Designing a minibinder against a DUF6950 domain-containing protein from Rhodobacterales

Target sequence: MTPLYQELHAWMAKPFIWGETDCMICLADWVLRVTGKDPAASIRGVYDSRGSCQRETGFLRHPVDAVEACLDTIGGLPRVSLPSPGDVAVLMLRDGEGRHAPCGGIWLGTAWGCKGLSGTTTIKPAGVLEVLAIWGVGYDA

Starting binder sequence: MSREEALKRLKYMFESFHENFITFLKLSLEDAQSEEDLKIIKKDMKIMKKNFEKKIKKFVKKNLS

Backbone model:
Amino acid sequence: MTPLYQELHAWMAKPFIWGETDCMICLADWVLRVTGKDPAASIRGVYDSRGSCQRETGFLRHPVDAVEACLDTIGGLPRVSLPSPGDVAVLMLRDGEGRHAPCGGIWLGTAWGCKGLSGTTTIKPAGVLEVLAIWGVGYDA
Amino acid sequence: MSREEALKRLKYMFESFHENFITFLKLSLEDAQSEEDLKIIKKDMKIMKKNFEKKIKKFVKKNLS
């Protein structure tokens, strides 16, 4: 498997845990693999619930700002309008309660790979409510 | 919630899972290069099923008991 799919399968092998293997931390794990720099170094293990995630990072209410703040700690990544394979994004998805919720995703070429409370999923563009932001990671798969 | 609403939500959950499951397998199989990769994909397919079964059990317990 290519590094991109190795990462997707590594997400599948782990449960969802706030502050350890949530959608934001899993995106950071991927950025770390590709760039060698950890955008989440200051927040790993700092929070352990949905509520503390919002308090410590602001992700649930201001997801784009929260991801930009993490990326800024490693010198930033460029915002792009169209994803290449391996690029990361903030998506708006429908959660298990039917509500709109932000989620991190990686572009697999034809679908998004996402880490959620019910595990790892692949979501076609038609299943995404809105793509809020995309960052170029520089992965060449 | 009503029985009708619960059934509608269950149908959506199964349809969504089927689409996500097939997409994940198709993309992973297209990327596979070895028998070791196929073993990983088979293992993760079982994890996806197990996670979905937990989700359905939780939903039924909460909304149909």

All structures here are computed rather than measured, and every gain, loss or lack of change is likewise a prediction.

Round 1 tried Q33N+I56V. The binder's loop residue Gln33 grazed target Met1, while Ile56, in helix 2, had no lasting contact. The predicted effect was positive, and the variant became the current lead. Asn33 hydrogen-bonded to the Met1 backbone and Val56 stayed clear, though binder Arg9 lost its bond to target Gly96. The shorter amide may suit the target's N-terminus, but neither change was tested alone.

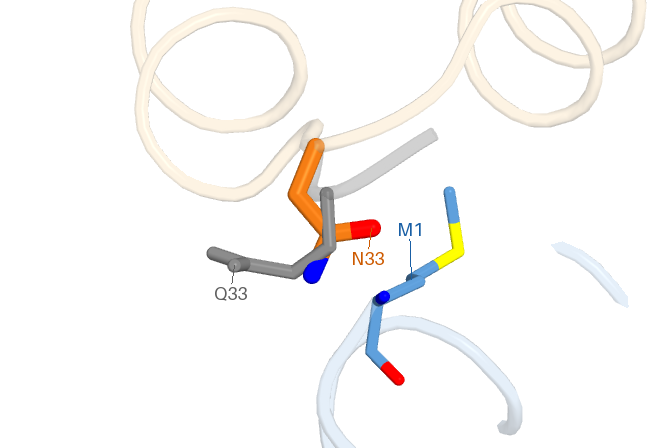
Q33N beside target Met1, with the old side chain gray, the new one orange and target residues blue, as in all close-ups. Dashes in these pictures mark polar contacts in a single prediction; the text follows the consensus of the predictions, so the two can differ.

Round 2 brought N20S+T23I+N51D+K55Q. In helix 1, Asn20 bonded through its backbone to target Thr122 and Thr23 touched Lys124; in helix 2, Asn51 lay against target Ser118 and Lys55 brushed it and Gly96. The predicted effect was neutral, and the lead stayed. Ser20 and Ile23 added contacts with Thr122 and Gln55 bonded to Ser118, but Asp51 loosened and Asn33 lost its Met1 bond, so gains and losses may have cancelled.

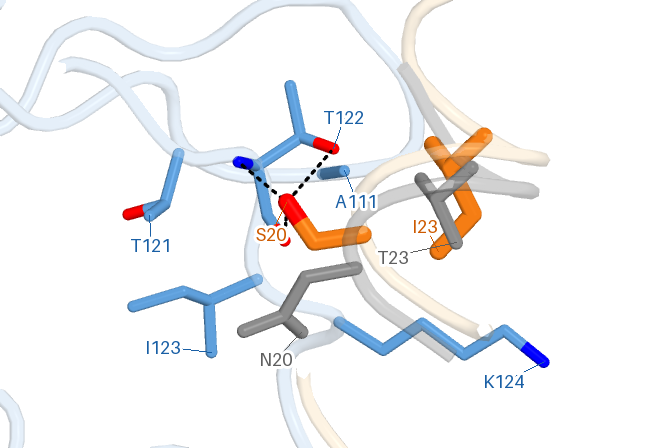
N20S and T23I near target Thr122 and Lys124.

Round 3 combined R9H+Y12L+T23L+D44E. Binder Arg9 bonded to the target's Glu97 backbone, Tyr12 and Thr23 rested against target Arg94 and Lys124, and Asp44 bonded to target His9 beside Met12. The predicted effect was strongly negative. Glu44 kept those contacts and Leu23 gained some, but the binder's new His9 only skimmed the Glu97 loop and Leu12 left Arg94. Releasing that region is a plausible cause.

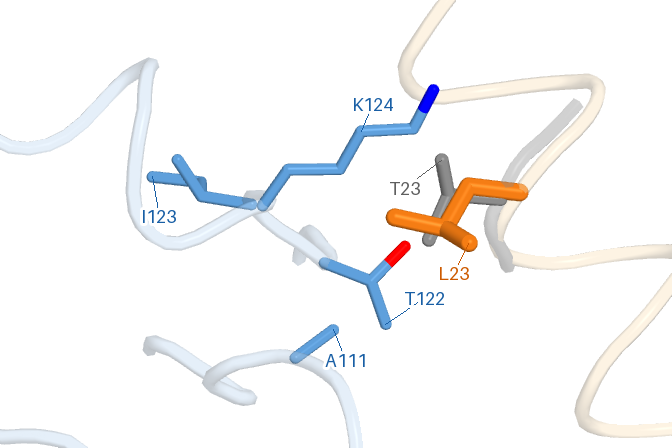
T23L near target Thr122, Ile123 and Lys124.

Round 4 tested N33R, replacing the asparagine bonded to the target's Met1 backbone. The predicted effect was neutral, so Asn33 remained. Arg33 found no stable partner, suggesting that this bond was dispensable and might not explain round 1.

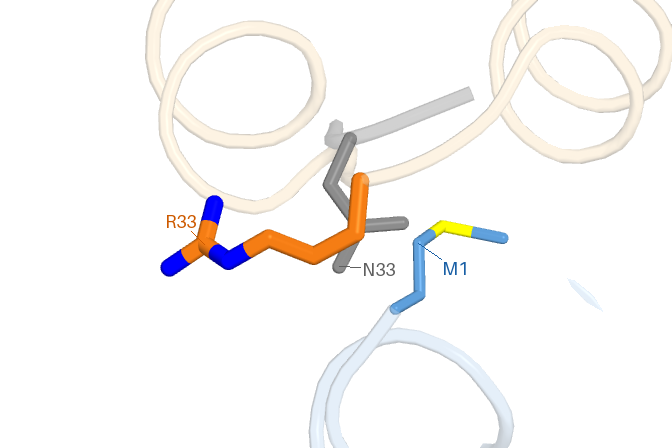
N33R beside target Met1.

In round 5 came T23N+F24Y. Thr23 touched target Lys124, while Phe24 nestled among target Leu8, His9, Met12 and Thr122, bonding to the last through its backbone. Here the predicted effect was negative. Asn23 bonded to Thr122 and Tyr24 to His9, but the backbone bond vanished, as did binder Ser28's bond to His9. An added hydroxyl may disturb this largely nonpolar site, although Asn23 could share the blame.

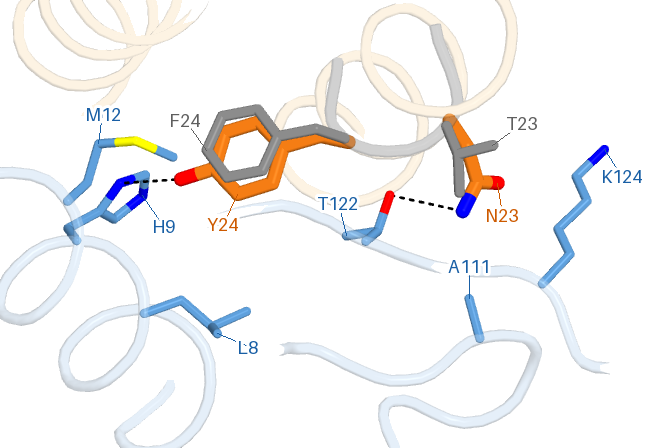
F24Y and T23N among target Leu8, His9, Met12, Thr122 and Lys124.

Round 6 made the single change N20M, where asparagine lay against target Thr122 and bonded to it through the backbone. The predicted effect came out negative. Met20 kept both interactions and also reached Thr121, so lost contacts do not explain it. This threonine-rich strand may prefer a small polar neighbour.

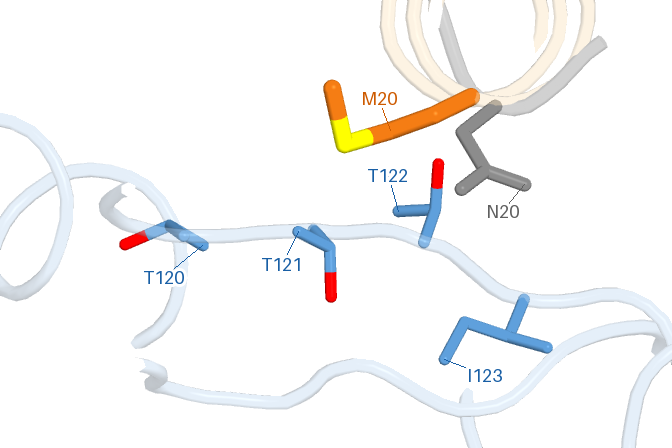
N20M along target Thr120 to Ile123.

Round 7 turned to D31Y. At the end of helix 1, Asp31 touched target Met1, Thr2 and Tyr5, bonding to both the side chain and backbone of Thr2. A strongly negative effect was predicted, and the binder could no longer be placed reliably. A compact carboxylate can accept hydrogen bonds just ahead of a helix, an arrangement that bulky tyrosine probably cannot reproduce.

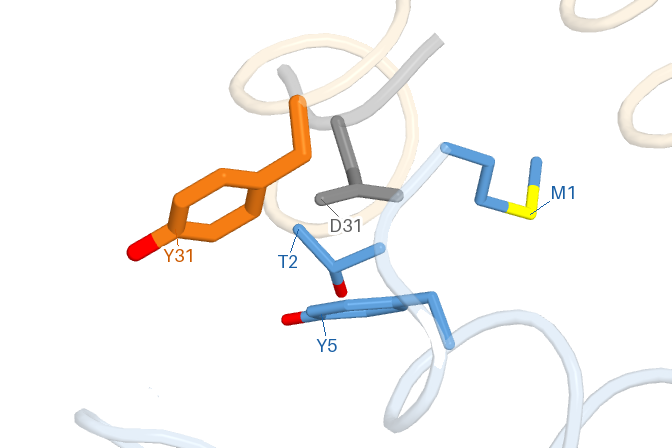
D31Y near target Met1, Thr2 and Tyr5.

Round 8 tried K55E, at a lysine only glancing off target Gly96 and Ser118. The predicted effect was neutral, and Lys55 stayed. Glu55 bonded to Ser118, as Gln55 had, again without benefit, perhaps because an exposed hydrogen bond gains little over one to water.

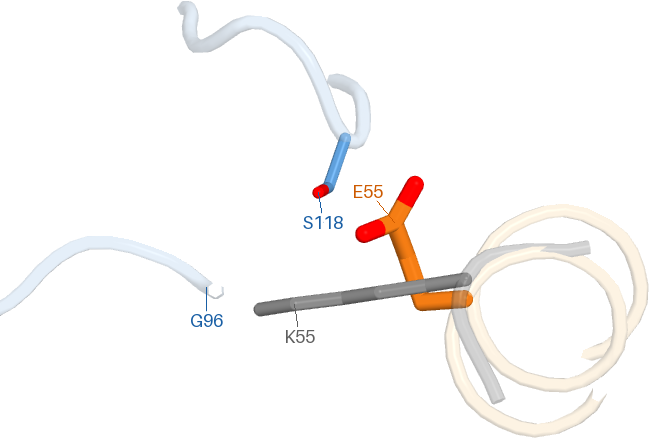
K55E near target Gly96 and Ser118.

Round 9 introduced E19K+N20D+F24W+F59K. Glu19 brushed target Lys124, Asn20 held Thr122, Phe24 sat between Thr122 and the target helix, and Phe59 had no regular partner. The predicted effect was negative by a wide margin. Lys59 formed a salt bridge with target Glu97, but Lys19 made no lasting contact, Asp20 lost the Thr122 bond and Trp24 lost Leu8. Central losses probably outweighed a peripheral charge pair.

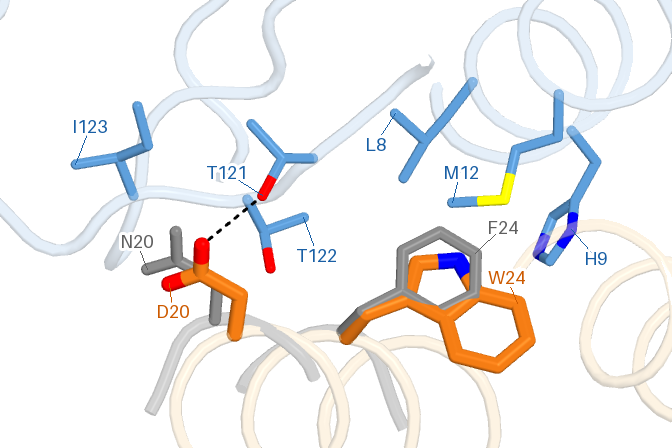
F24W and N20D near target Leu8, His9, Met12 and Thr122.

Round 10 tested D44H, at the aspartate that bonded to target His9 and touched both it and Met12. The predicted effect was positive, making this the current lead. His44 kept the same contacts, while binder Ile40 gained target Met1 and Ile47 eased away from Met12. The contacts offer no clear explanation, though an uncharged side chain may be easier to bury beside methionine.

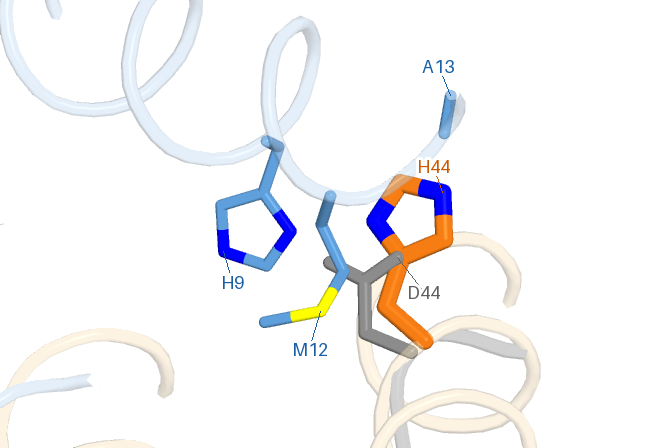
D44H facing target His9, Met12 and Ala13.

Round 11 applied S28V+H44N+I47W+M48H. Ser28 and His44 both bonded to target His9; His44, Met48 and, faintly, Ile47 touched Met12, with Met48 also reaching Thr121. The predicted effect was sharply negative, with no trustworthy binding geometry. Removing a hydroxyl while putting bulk and polarity around Met12 may have spoiled the fit, but no single change can be blamed.

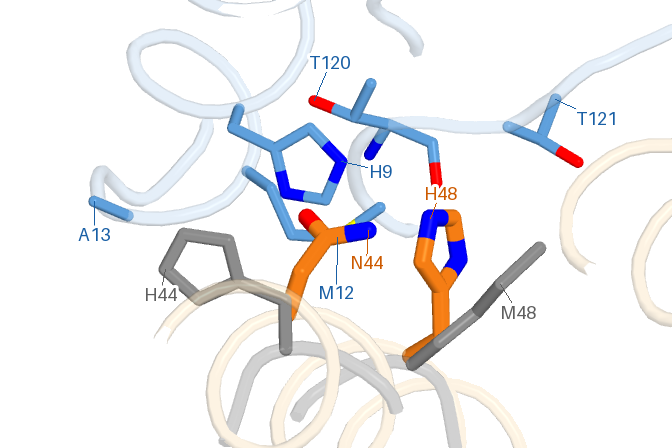
M48H and H44N overlaid on the current lead's pose, near target His9, Met12 and Thr121.

Round 12 examined Y12W, where tyrosine leaned on target Arg94. The predicted effect was neutral, leaving the lead unchanged. Trp12 kept the contact, presumably because either aromatic face can lie against arginine, whereas leucine had not.

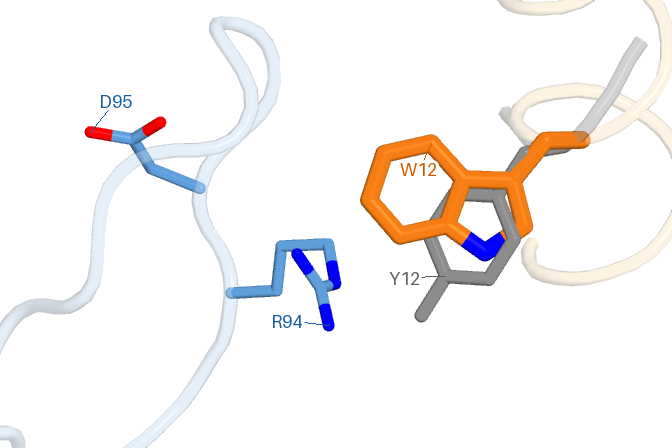
Y12W beside target Arg94 and Asp95.

Round 13 combined T23I+L27M+I41Q+H44N. Thr23 touched target Thr122 and Lys124, Leu27 met Tyr5 and Leu108, Ile41 met Met1 and His9, and His44 engaged His9 and Met12. The predicted effect was large and negative. Most contacts survived and Asn44 added a bond to the His9 backbone, but both it and binder Ile40 stopped packing against that histidine. Poorer nonpolar cover there may have mattered, though the size of the drop is unexplained.

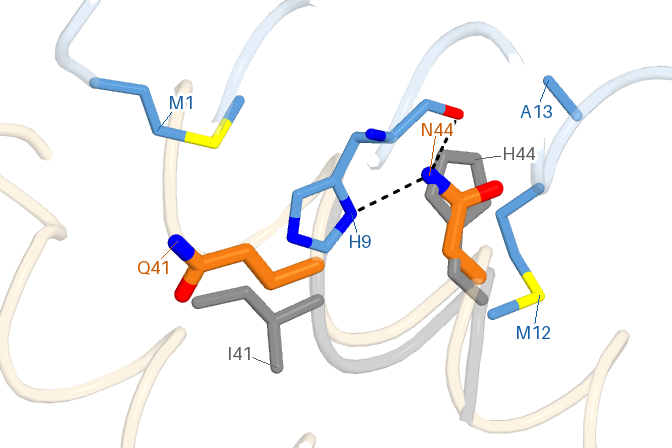
H44N and I41Q near target Met1, His9 and Met12.

Round 14 paired E19D+I40L. Glu19 rested against target Lys124, and Ile40 against Met1 and His9. The effect was predicted to be neutral, and neither change was kept. Asp19 lost Lys124 and Leu40 retained only His9, suggesting that the two lost contacts contributed little.

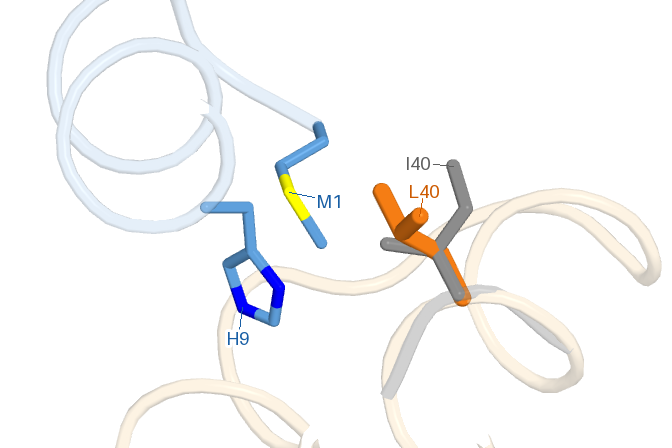
I40L near target Met1 and His9.

Round 15 tried E19H+N20H+H44E+K55P. These positions touched target Lys124, Thr122, His9 with Met12, and Ser118, respectively. The predicted effect was heavily negative, and the modelled complex was too uncertain to interpret. Proline could have disrupted helix 2, while a larger residue at 20 and renewed charge at 44 are also suspects.

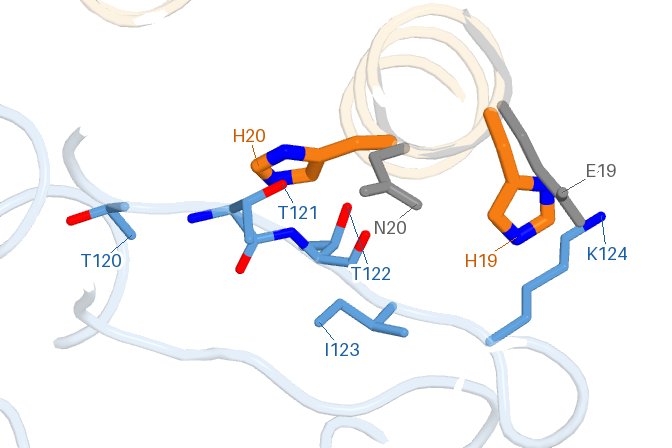
N20H and E19H overlaid on the current lead's pose, along target Thr120 to Lys124.

Round 16 brought R9Q+Y12W+I40L+H44S. Binder Arg9 bonded to the target's Glu97 backbone, Tyr12 touched Arg94, Ile40 touched Met1 and His9, and His44 engaged His9 and Met12. The predicted effect was positive, and all four entered the current lead. Gln9 bonded to Arg94 and the backbones of Asp95 and Gly96, while Trp12 kept Arg94 and Leu40 kept His9. Ser44 preserved the His9 bond and Met12 contact, and binder Ile47 regained Met12. Since Y12W and I40L had appeared in neutral rounds, the likelier contributors were Gln9, whose amide both donates and accepts hydrogen bonds, and the compact Ser44, though neither was isolated.

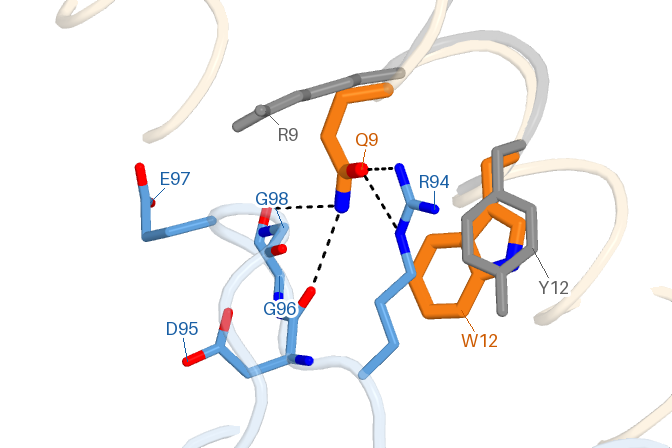
R9Q and Y12W beside target Arg94 to Gly98.

Round 17 tested Q9H+E19D+T23S+L40G. Gln9 bonded to target Arg94, Asp95 and Gly96, Thr23 and more faintly Glu19 touched Lys124, and Leu40 covered target His9. The predicted effect was strongly negative. Histidine at binder position 9 kept only the Gly96 bond, Asp19 lost contact, and Ser23 and Gly40 hardly reached their partners. Binder Leu27 also left target Leu108. The interface probably thinned in too many places, and glycine may have weakened helix 2.

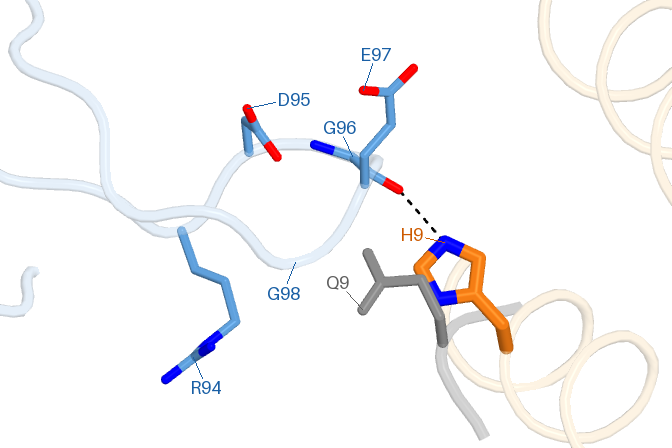
Q9H beside target Arg94 to Gly98.

Round 18 made F24Y+I41F+N51D+F59D. Phe24 contacted target Leu8, His9, Met12 and Thr122, and Ile41 met Met1 and His9. Asn51 skimmed target Ser118 and Gly119, and Phe59 skimmed Gly96 and Glu97. A negative effect was predicted. Tyr24 lost Leu8, Phe41 only grazed His9, Asp51 changed little and Asp59 lost contact. Binder Gln9, Ser28 and Asn33 also shed hydrogen bonds. Both Tyr24 variants lost the Ser28 bond to target His9, hinting at crowding there.

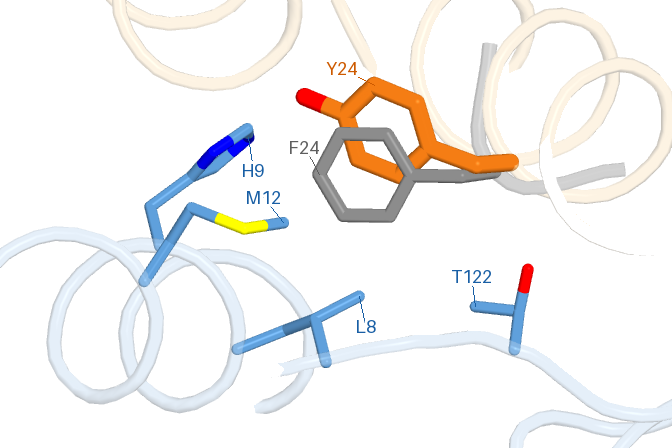
F24Y among target Leu8, His9, Met12 and Thr122.

The best design overall came from round 16. It carried R9Q+Y12W+Q33N+I40L+D44S+I56V and was predicted to be far better than the start, with a confidently modelled interface.

Final binder sequence: MSREEALKQLKWMFESFHENFITFLKLSLEDANSEEDLKLIKKSMKIMKKNFEKKVKKFVKKNLS

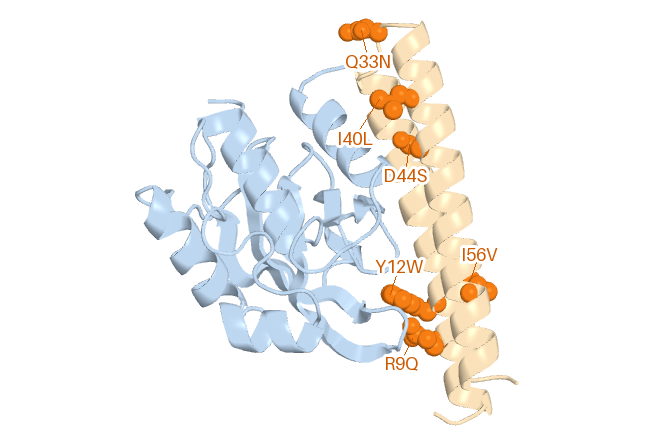
The final complex, with the target pale blue, the binder pale orange and side chains that differ from the start as orange spheres.

The predictions favored a binder that surrounded target His9 and Met12 with Phe24, aliphatic side chains at 40, 41, 47 and 48, and hydrogen-bonding partners at 28 and 44. Position 44 did best uncharged, as histidine or serine, although both asparagine combinations fared badly. Asp31 appeared essential at target Thr2, with Leu27 nearby against Tyr5 and Leu108. A small, neutral polar residue at 20 suited target Thr122, while glutamine at 9 and an aromatic at 12 suited the Arg94 region. Binder positions 19, 33 and 55 looked more forgiving, and extra contacts alone often brought nothing. The predictions argued most directly against tyrosine at 31 and methionine at 20 and, from combined changes only, against larger rings at 24, histidine at 9, and glycine or proline within helix 2.